# Design review of a minibinder against a GCN5-related N-acetyltransferase

The binder covers a short helix and neighbouring loops on a GCN5-related N-acetyltransferase from Alphaproteobacteria, a surface that mixes acidic side chains with aromatic and aliphatic patches. The binder has 64 residues in two helices. All structures and effects on binding here are computed, not measured.

Target sequence: MPHEYRFVPVSRDDYPMLRRWLAQPHMAGWWGLPEAEIALIDGDLGAGSCDMRIVWADRPFGFVQDYPVRTYGAPHYGHLPDEARALDMFLGDPAYLGAGHGAGFLKARAAALFAQGTPALAVDPDPENHRAVATFARAGFRPLGMKACEDGAPVLVMDMWPEGLDPGRTADEKDLI

Starting binder: SEILKRQLKRFIRRIIRKVAFSEKKLEEIGPDDEELAEQYQEQLEIYLELLEEAIEEVREDEEQ

Co-folded model of the target and the binder:
């Protein structure tokens, strides 16, 4: 099992592979249809507000992106510092499921983002996506609770802080739904 | 199917975020930088078309 992960910026050459990953059964119900997701990724690639990367071990197996928590006006991130970053991710290659790779690469990516000066990280998985929630928890994201997102739908807000730098975590619990 | 409906609704939420972002960028740019404004206008049109298609898919699924 590899002990190091590489994070390679997404390019258009990755789209056939990303399309195949998005069509995998484990993605059903959590991410959109493959062609629609590729169109969003293509638009985001041009916008430059989202840092999208292919995750490599011995071969490419996953996708991770991060962006400032204020980018989309998310009300559920309101108590985080303005320079905190949100993450989204998926494991694409099914051979990498169930072996700790998700938590492993998230730890590595979080360490890199903290080293660059990011004050906190956050994720907002669907609370019914138990695999994603468990993966984020194993990576070190701690739940703040259920909050309403932009359209009122519930998400589970989870955050991660550099060691010793969690000044306001408990204040957000009062806004839980 | 319930799986398809869930998938489409989550996708719709994410598109709505992108639409809101693009609209805010267009307001911030204003008329002074036509090239950048055109870029964001083109992206907004892509997102709105995807949103319309996703909504239509939900409607068709509910009719079955």
């Amino acid at each position: 099992m590899p002990h190091e992960y590489r994070f390679v910026p997404v390019s258009r050459d990755d789209y056939p592979m990303l399309r195949r990953w998005l069509a995998q059964p484990h993605m059903a119900g959590w991410w959109g249809l493959p062609e629609a997701e590729i169109a969003l990724i293509d638009g985001d690639l041009g916008a430059g507000s989202c840092d999208m990367r292919i995750v490599w071990a011995d071969r490419p197996f996953g996708f991770v992106q991060d962006y400032p928590v204020r980018t989309y006006g998310a009300p559920h991130y309101g108590h985080l510092p303005d320079e905190a970053r949100a993450l989204d991710m998926f494991l694409g290659d099914p051979a990498y499921l169930g072996a700790g790779h998700g938590a492993g690469f998230l730890k590595a990516r979080a360490a890199a983002l903290f080293a660059q000066g990011t004050p906190a990280l956050a994720v907002d998985p669907d609370p019914e996506n138990h695999r994603a929630v468990a993966t984020f928890a194993r990576a070190g994201f701690r739940p703040l609770g259920m909050k309403a997102c932009e359209d009122g739908a519930p998400v589970l807000v989870m955050d991660m802080w550099p060691e010793g730098l969690d000044p306001g975590r408990t204040a957000d619990e009062k806004d839980l739904i | 199917s319930e799986i398809l409906k869930r998938q489409l609704k989550r996708f719709i939420r994410r598109i709505i975020r992108k639409v809101a972002f693009s609209e805010k960028k267009l307001e911030e740019i204003g008329p002074d930088d036509e090239e950048l404004a055109e870029q964001y206008q083109e992206q907004l049109e892509i997102y709105l078309e995807l949103l319309e298609e996703a909504i239509e898919e939900v409607r068709e699924d509910e009719e079955q």

Each candidate makes its swaps in the current lead, initially the starting binder.

1. With R to I at position 17 and Q to M at position 43, predicted binding deteriorates. Isoleucine cannot keep R17's salt bridges to target D124 and E150, and methionine lacks the amide that bonds to the target's G43 backbone. No reliable pose emerges, and either loss could be responsible.

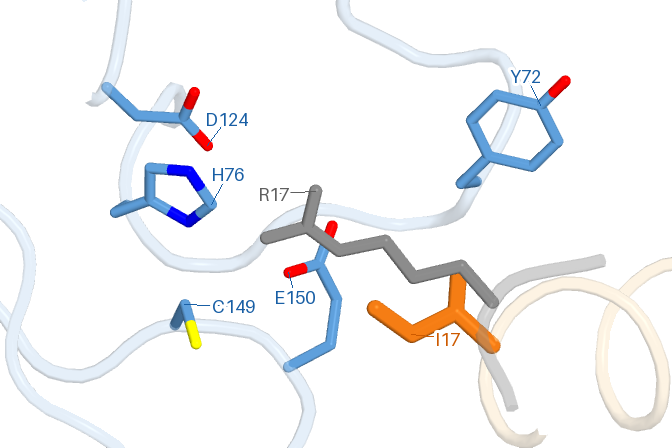
R to I at position 17 near target Y72, D124 and E150, with the old side chain gray, the new one orange and the target blue. Throughout, dashed lines are the polar contacts of just the one model drawn; the discussion ignores those that don't recur across predictions.

2. The candidate with R to L at position 6 and F to A at position 11 is modelled as a severely compromised binder. In the lead, R6 pairs with target E128 and F11 covers target A36 and L40. Removing both charge and ring may explain why its placement becomes uncertain.

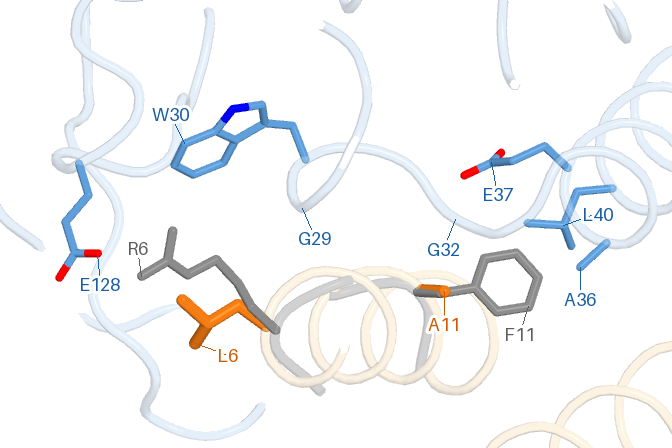
The swaps to L6 and A11, overlaid on the earlier pose, near target W30, A36, L40 and E128.

3. Swapping L to Y at position 4 and K to Q at position 18 seems to help predicted binding. Position 4 still only grazes target L33. Q18 hydrogen-bonds to target D44, giving up lysine's salt bridge there and its contacts with target L40 and Y72. The binder shifts, bringing its R10 to target W31 and E37, so the gain may be indirect. This becomes the current lead.

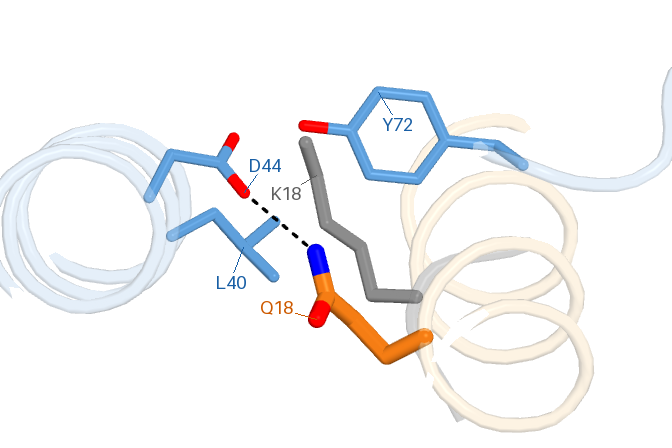
K to Q at position 18, with target L40, D44 and Y72.

4. R to E at position 13 with R to Y at position 17 is a large predicted loss for binding. Both arginines form salt bridges with target D124 and E150 in the lead. The candidate finds no convincing placement, plausibly because an acid and a neutral ring now face that acidic patch.

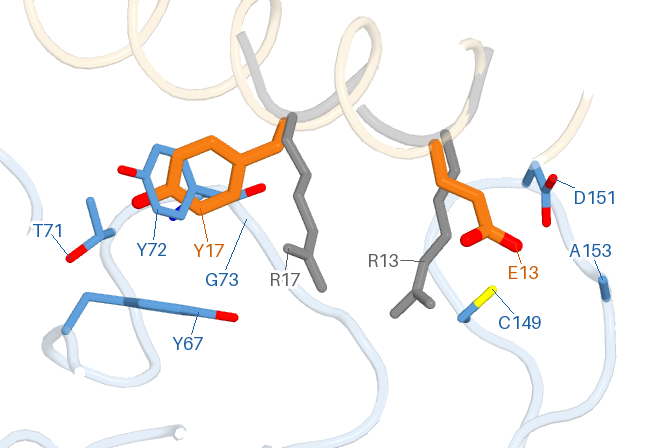
The swaps to E13 and Y17, overlaid on the earlier pose, near target Y67, Y72 and D151.

5. With R to P at position 6 and R to K at position 10, the binder's modelled hold is far weaker. Proline forfeits the salt bridge to target E128 and may disrupt the helix. Lysine keeps the charge but may fit target W31 and E37 less well. The pose is too uncertain to separate these effects.

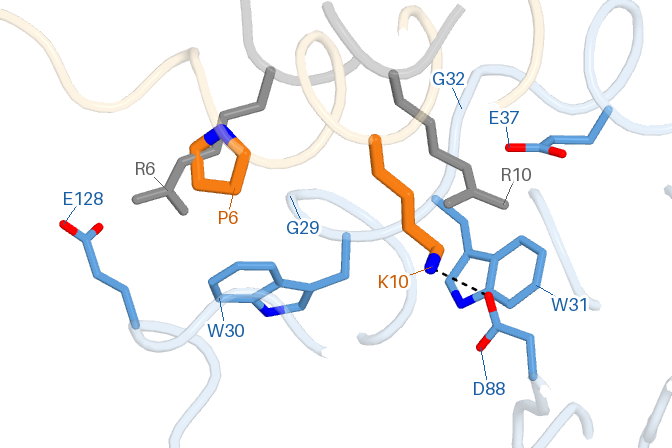
The swaps to P6 and K10, with target W30, W31, E37 and E128.

6. The predicted affinity of F to Y at position 21 with K to R at position 24 comes out about even. Either ring rests against target A47, S49, T71 and Y72. R24 adds a hydrogen bond to the target's R70 backbone without evident benefit, and neither swap is kept.

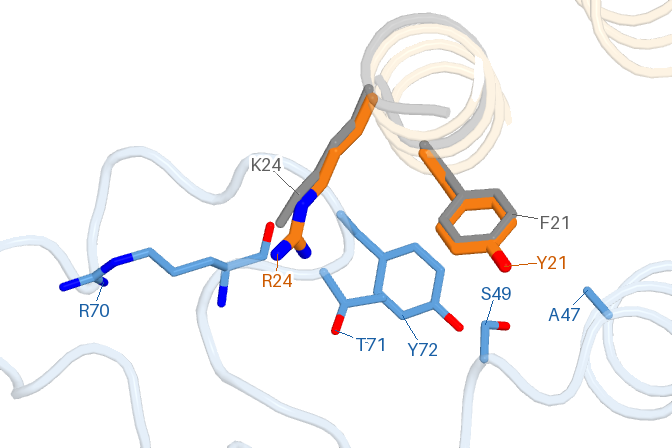
The swaps to Y21 and R24, with target S49, R70, T71 and Y72.

7. With K to L at position 9 and A to L at position 20, computed binding declines. Position 9 still only brushes target D151, while L20 gains packing against target Y72, G73 and E150. Binder R10, however, loses its salt bridge to target E37, which may outweigh that packing.

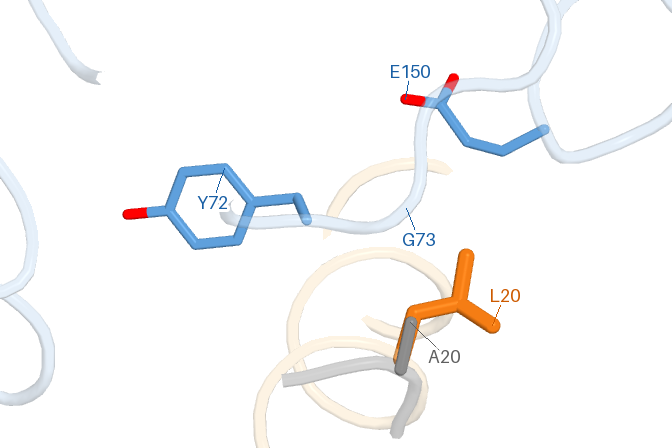
A to L at position 20, with target Y72, G73 and E150.

8. R to S at position 13 with Q to F at position 18 yields a much poorer predicted binder. Serine cannot replace the salt bridges to target D124 and E150, and phenylalanine cannot hydrogen-bond to target D44. No dependable pose shows where either ends up.

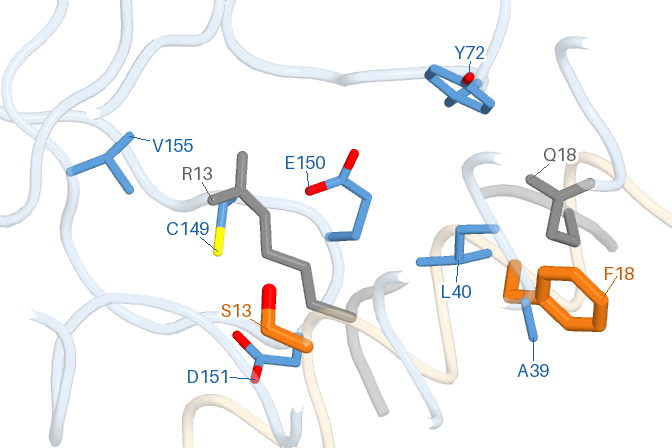
The swaps to S13 and F18, with target L40, Y72 and E150.

9. Swapping R to W at position 17 and Q to Y at position 18 seems to hurt predicted binding badly. In the lead, R17 bonds to target Y67, D124 and E150, and Q18 to target D44. Bulky rings probably suit these polar partners poorly, though the new contacts are unresolved.

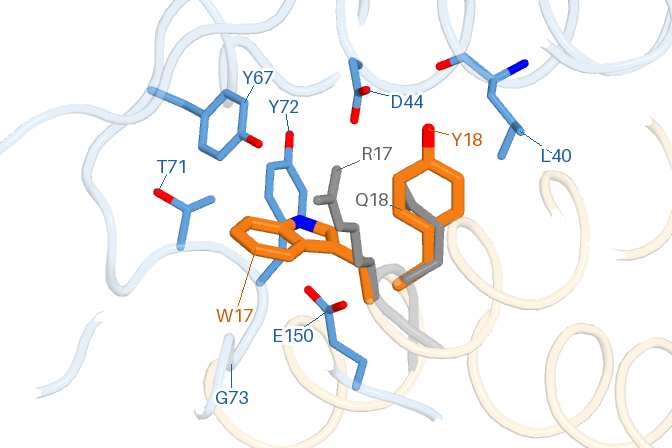
The swaps to W17 and Y18, overlaid on the earlier pose, near target D44, Y67, Y72 and E150.

10. R to Y at position 10 with R to E at position 17 is a heavy loss for modelled binding. Target E37 loses its positive partner, and glutamate would face target D124 and E150. Charge mismatch is a likely reason the binder finds no settled position.

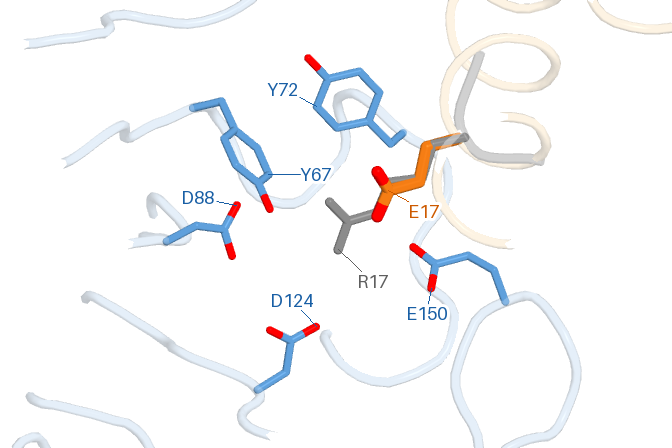
R to E at position 17, with target Y67, D88, D124 and E150.

11. With R to K at position 6 and R to M at position 14, the predicted hold is stronger. K6 keeps target G29 but releases W30 and E128. M14 stays on target L40 without arginine's bridge to E37, and binder R17 loses its bridge to target D124. Methionine may suit the nonpolar L40, but the contacts do not explain the gain. Both swaps carry forward.

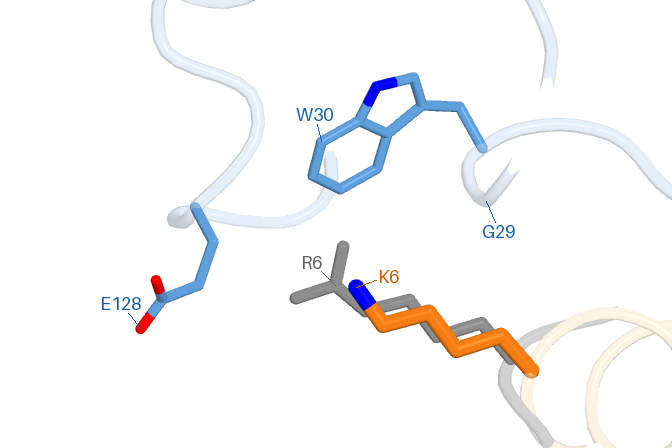
R to K at position 6, with target G29, W30 and E128.

12. The expected affinity of Q to V at position 7 with R to L at position 10 comes out far behind. In the lead, Q7 lies against target G32 and L33, and R10 pairs with target E37. Leucine removes that charge and valine is less favorable in helices, so both may contribute. No credible pose results.

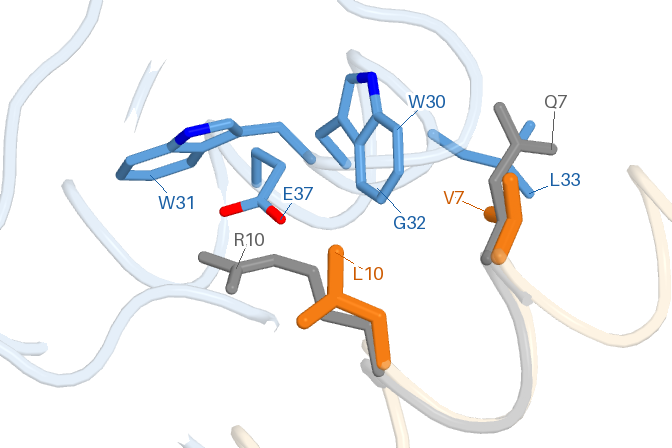
The swaps to V7 and L10, overlaid on the earlier pose, near target W31, L33 and E37.

13. With R to E at position 13 and K to V at position 24, predicted binding deteriorates sharply. K24 only skims target R70 and T71, whereas R13 pairs with target D124 and E150. Charge reversal is the likelier cause, although the new placement is uncertain.

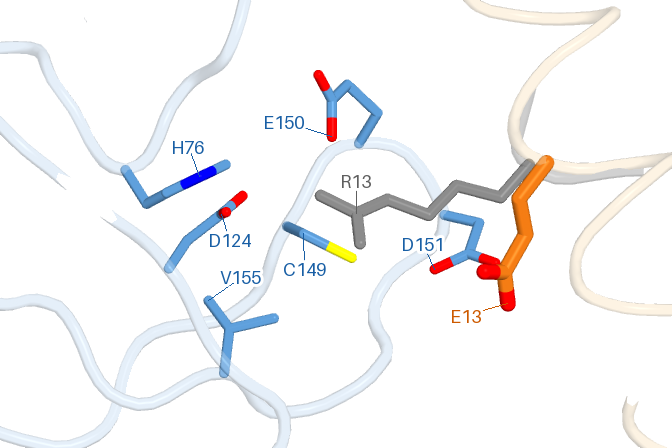
R to E at position 13, with target D124, E150 and D151.

14. The candidate with Q to R at position 43 and D to E at position 61 is modelled as an improved binder. Q43 has no stable contact in the lead, while the longer arginine hydrogen-bonds to the target's G43 backbone. Position 61 makes no lasting contact either way, so R43 is the likelier contributor. Both swaps are kept.

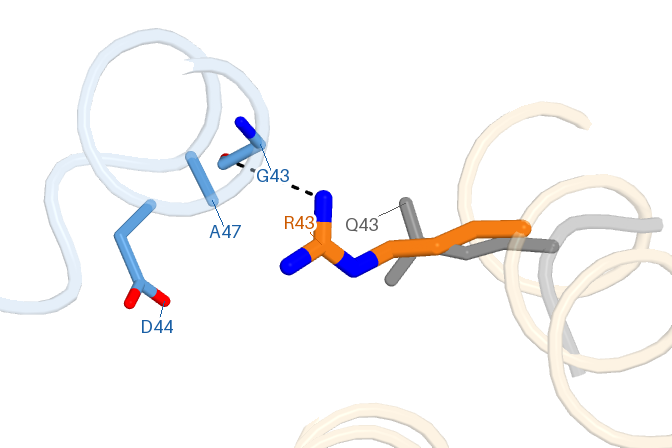
Q to R at position 43, with target G43, D44 and A47.

15. Swapping I to T at position 3 and R to L at position 10 seems to hurt computed binding. Position 3 stays on target A28. L10 lies against target W30 and W31 but cannot pair with E37, and binder R17 loses a bridge to target D88. New contacts from binder K6 to target G29 and W30 apparently do not compensate.

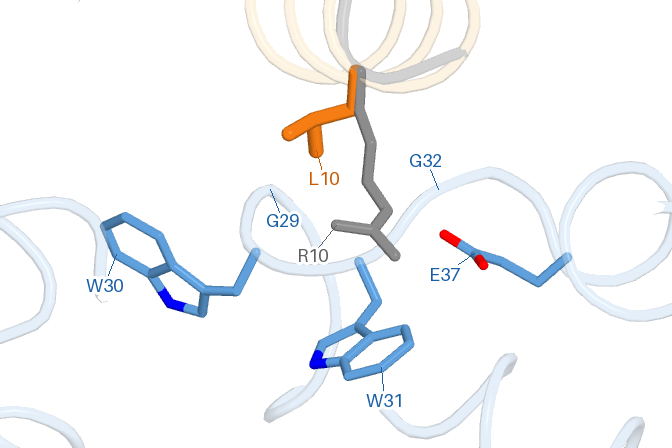
R to L at position 10, with target W30, W31 and E37.

16. M to I at position 14 with Y to L at position 40 is a large predicted loss. I14 still meets target L40, while binder position 40 loses its faint touch on target A47. Binder R43 loses its backbone bond, yet R17 gains bridges to target D124 and E150. These mixed changes hardly explain so large a drop.

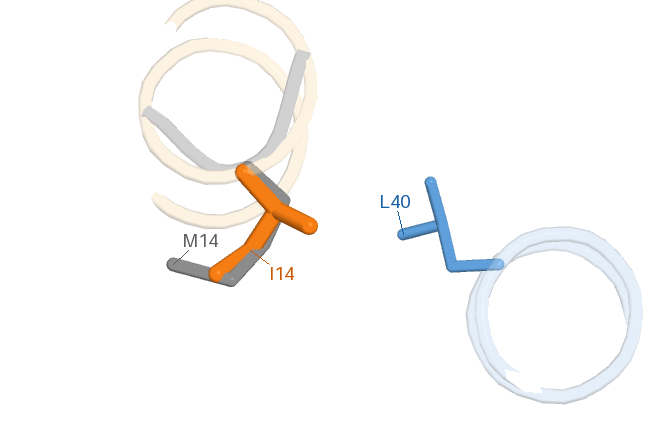
M to I at position 14, with target L40.

17. With F to Y at position 11 and I to L at position 15, the modelled hold is stronger. Y11 covers target A36 and L40 as phenylalanine does, and L15 newly grazes that leucine. The contacts change too little to explain the gain. Both swaps enter the current lead.

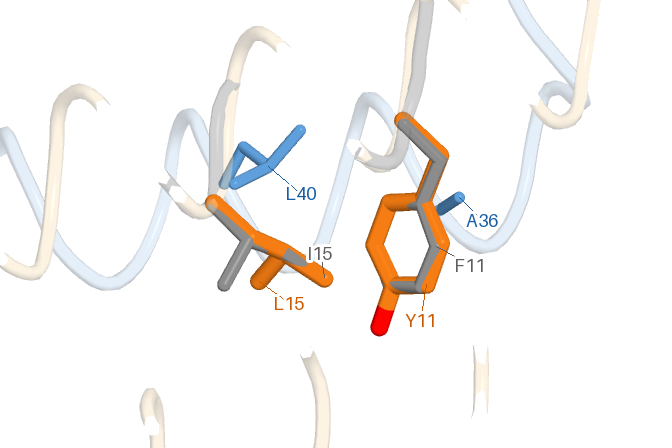
The swaps to Y11 and L15, with target A36 and L40.

The best design is candidate 17, carrying Y4, K6, Y11, M14, L15, Q18, R43 and E61. It is predicted to bind far better than the start, with a confidently modelled interface.

Final binder: SEIYKKQLKRYIRMLIRQVAFSEKKLEEIGPDDEELAEQYQERLEIYLELLEEAIEEVREEEEQ

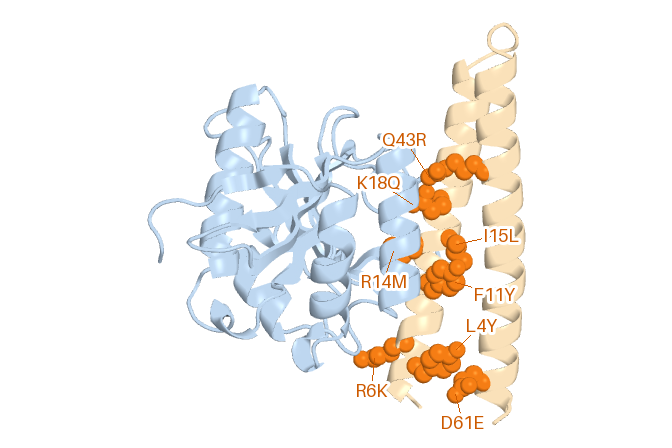
The final complex, with the target pale blue, the binder pale orange and side chains that differ from the start as orange spheres.

The predictions favor arginine at binder positions 10, 13 and 17: R10 against target W31 and E37, R13 against D124 and E150, and R17 against Y67, Y72 and E150. Every candidate replacing one fares worse, although no swap is tested alone.

Around them, the favored design places an aromatic ring at 11 and methionine at 14 on target L40, glutamine at 18 beside target D44, and arginine at 43 within reach of the target's G43 backbone. Position 21 appears to accept F or Y against target T71 and Y72. The predictions argue against acids at 13 or 17, rings at 17 or 18, proline at 6, and combining I14 with L40 in the binder. Extra packing or salt bridges alone do not reliably improve predicted binding.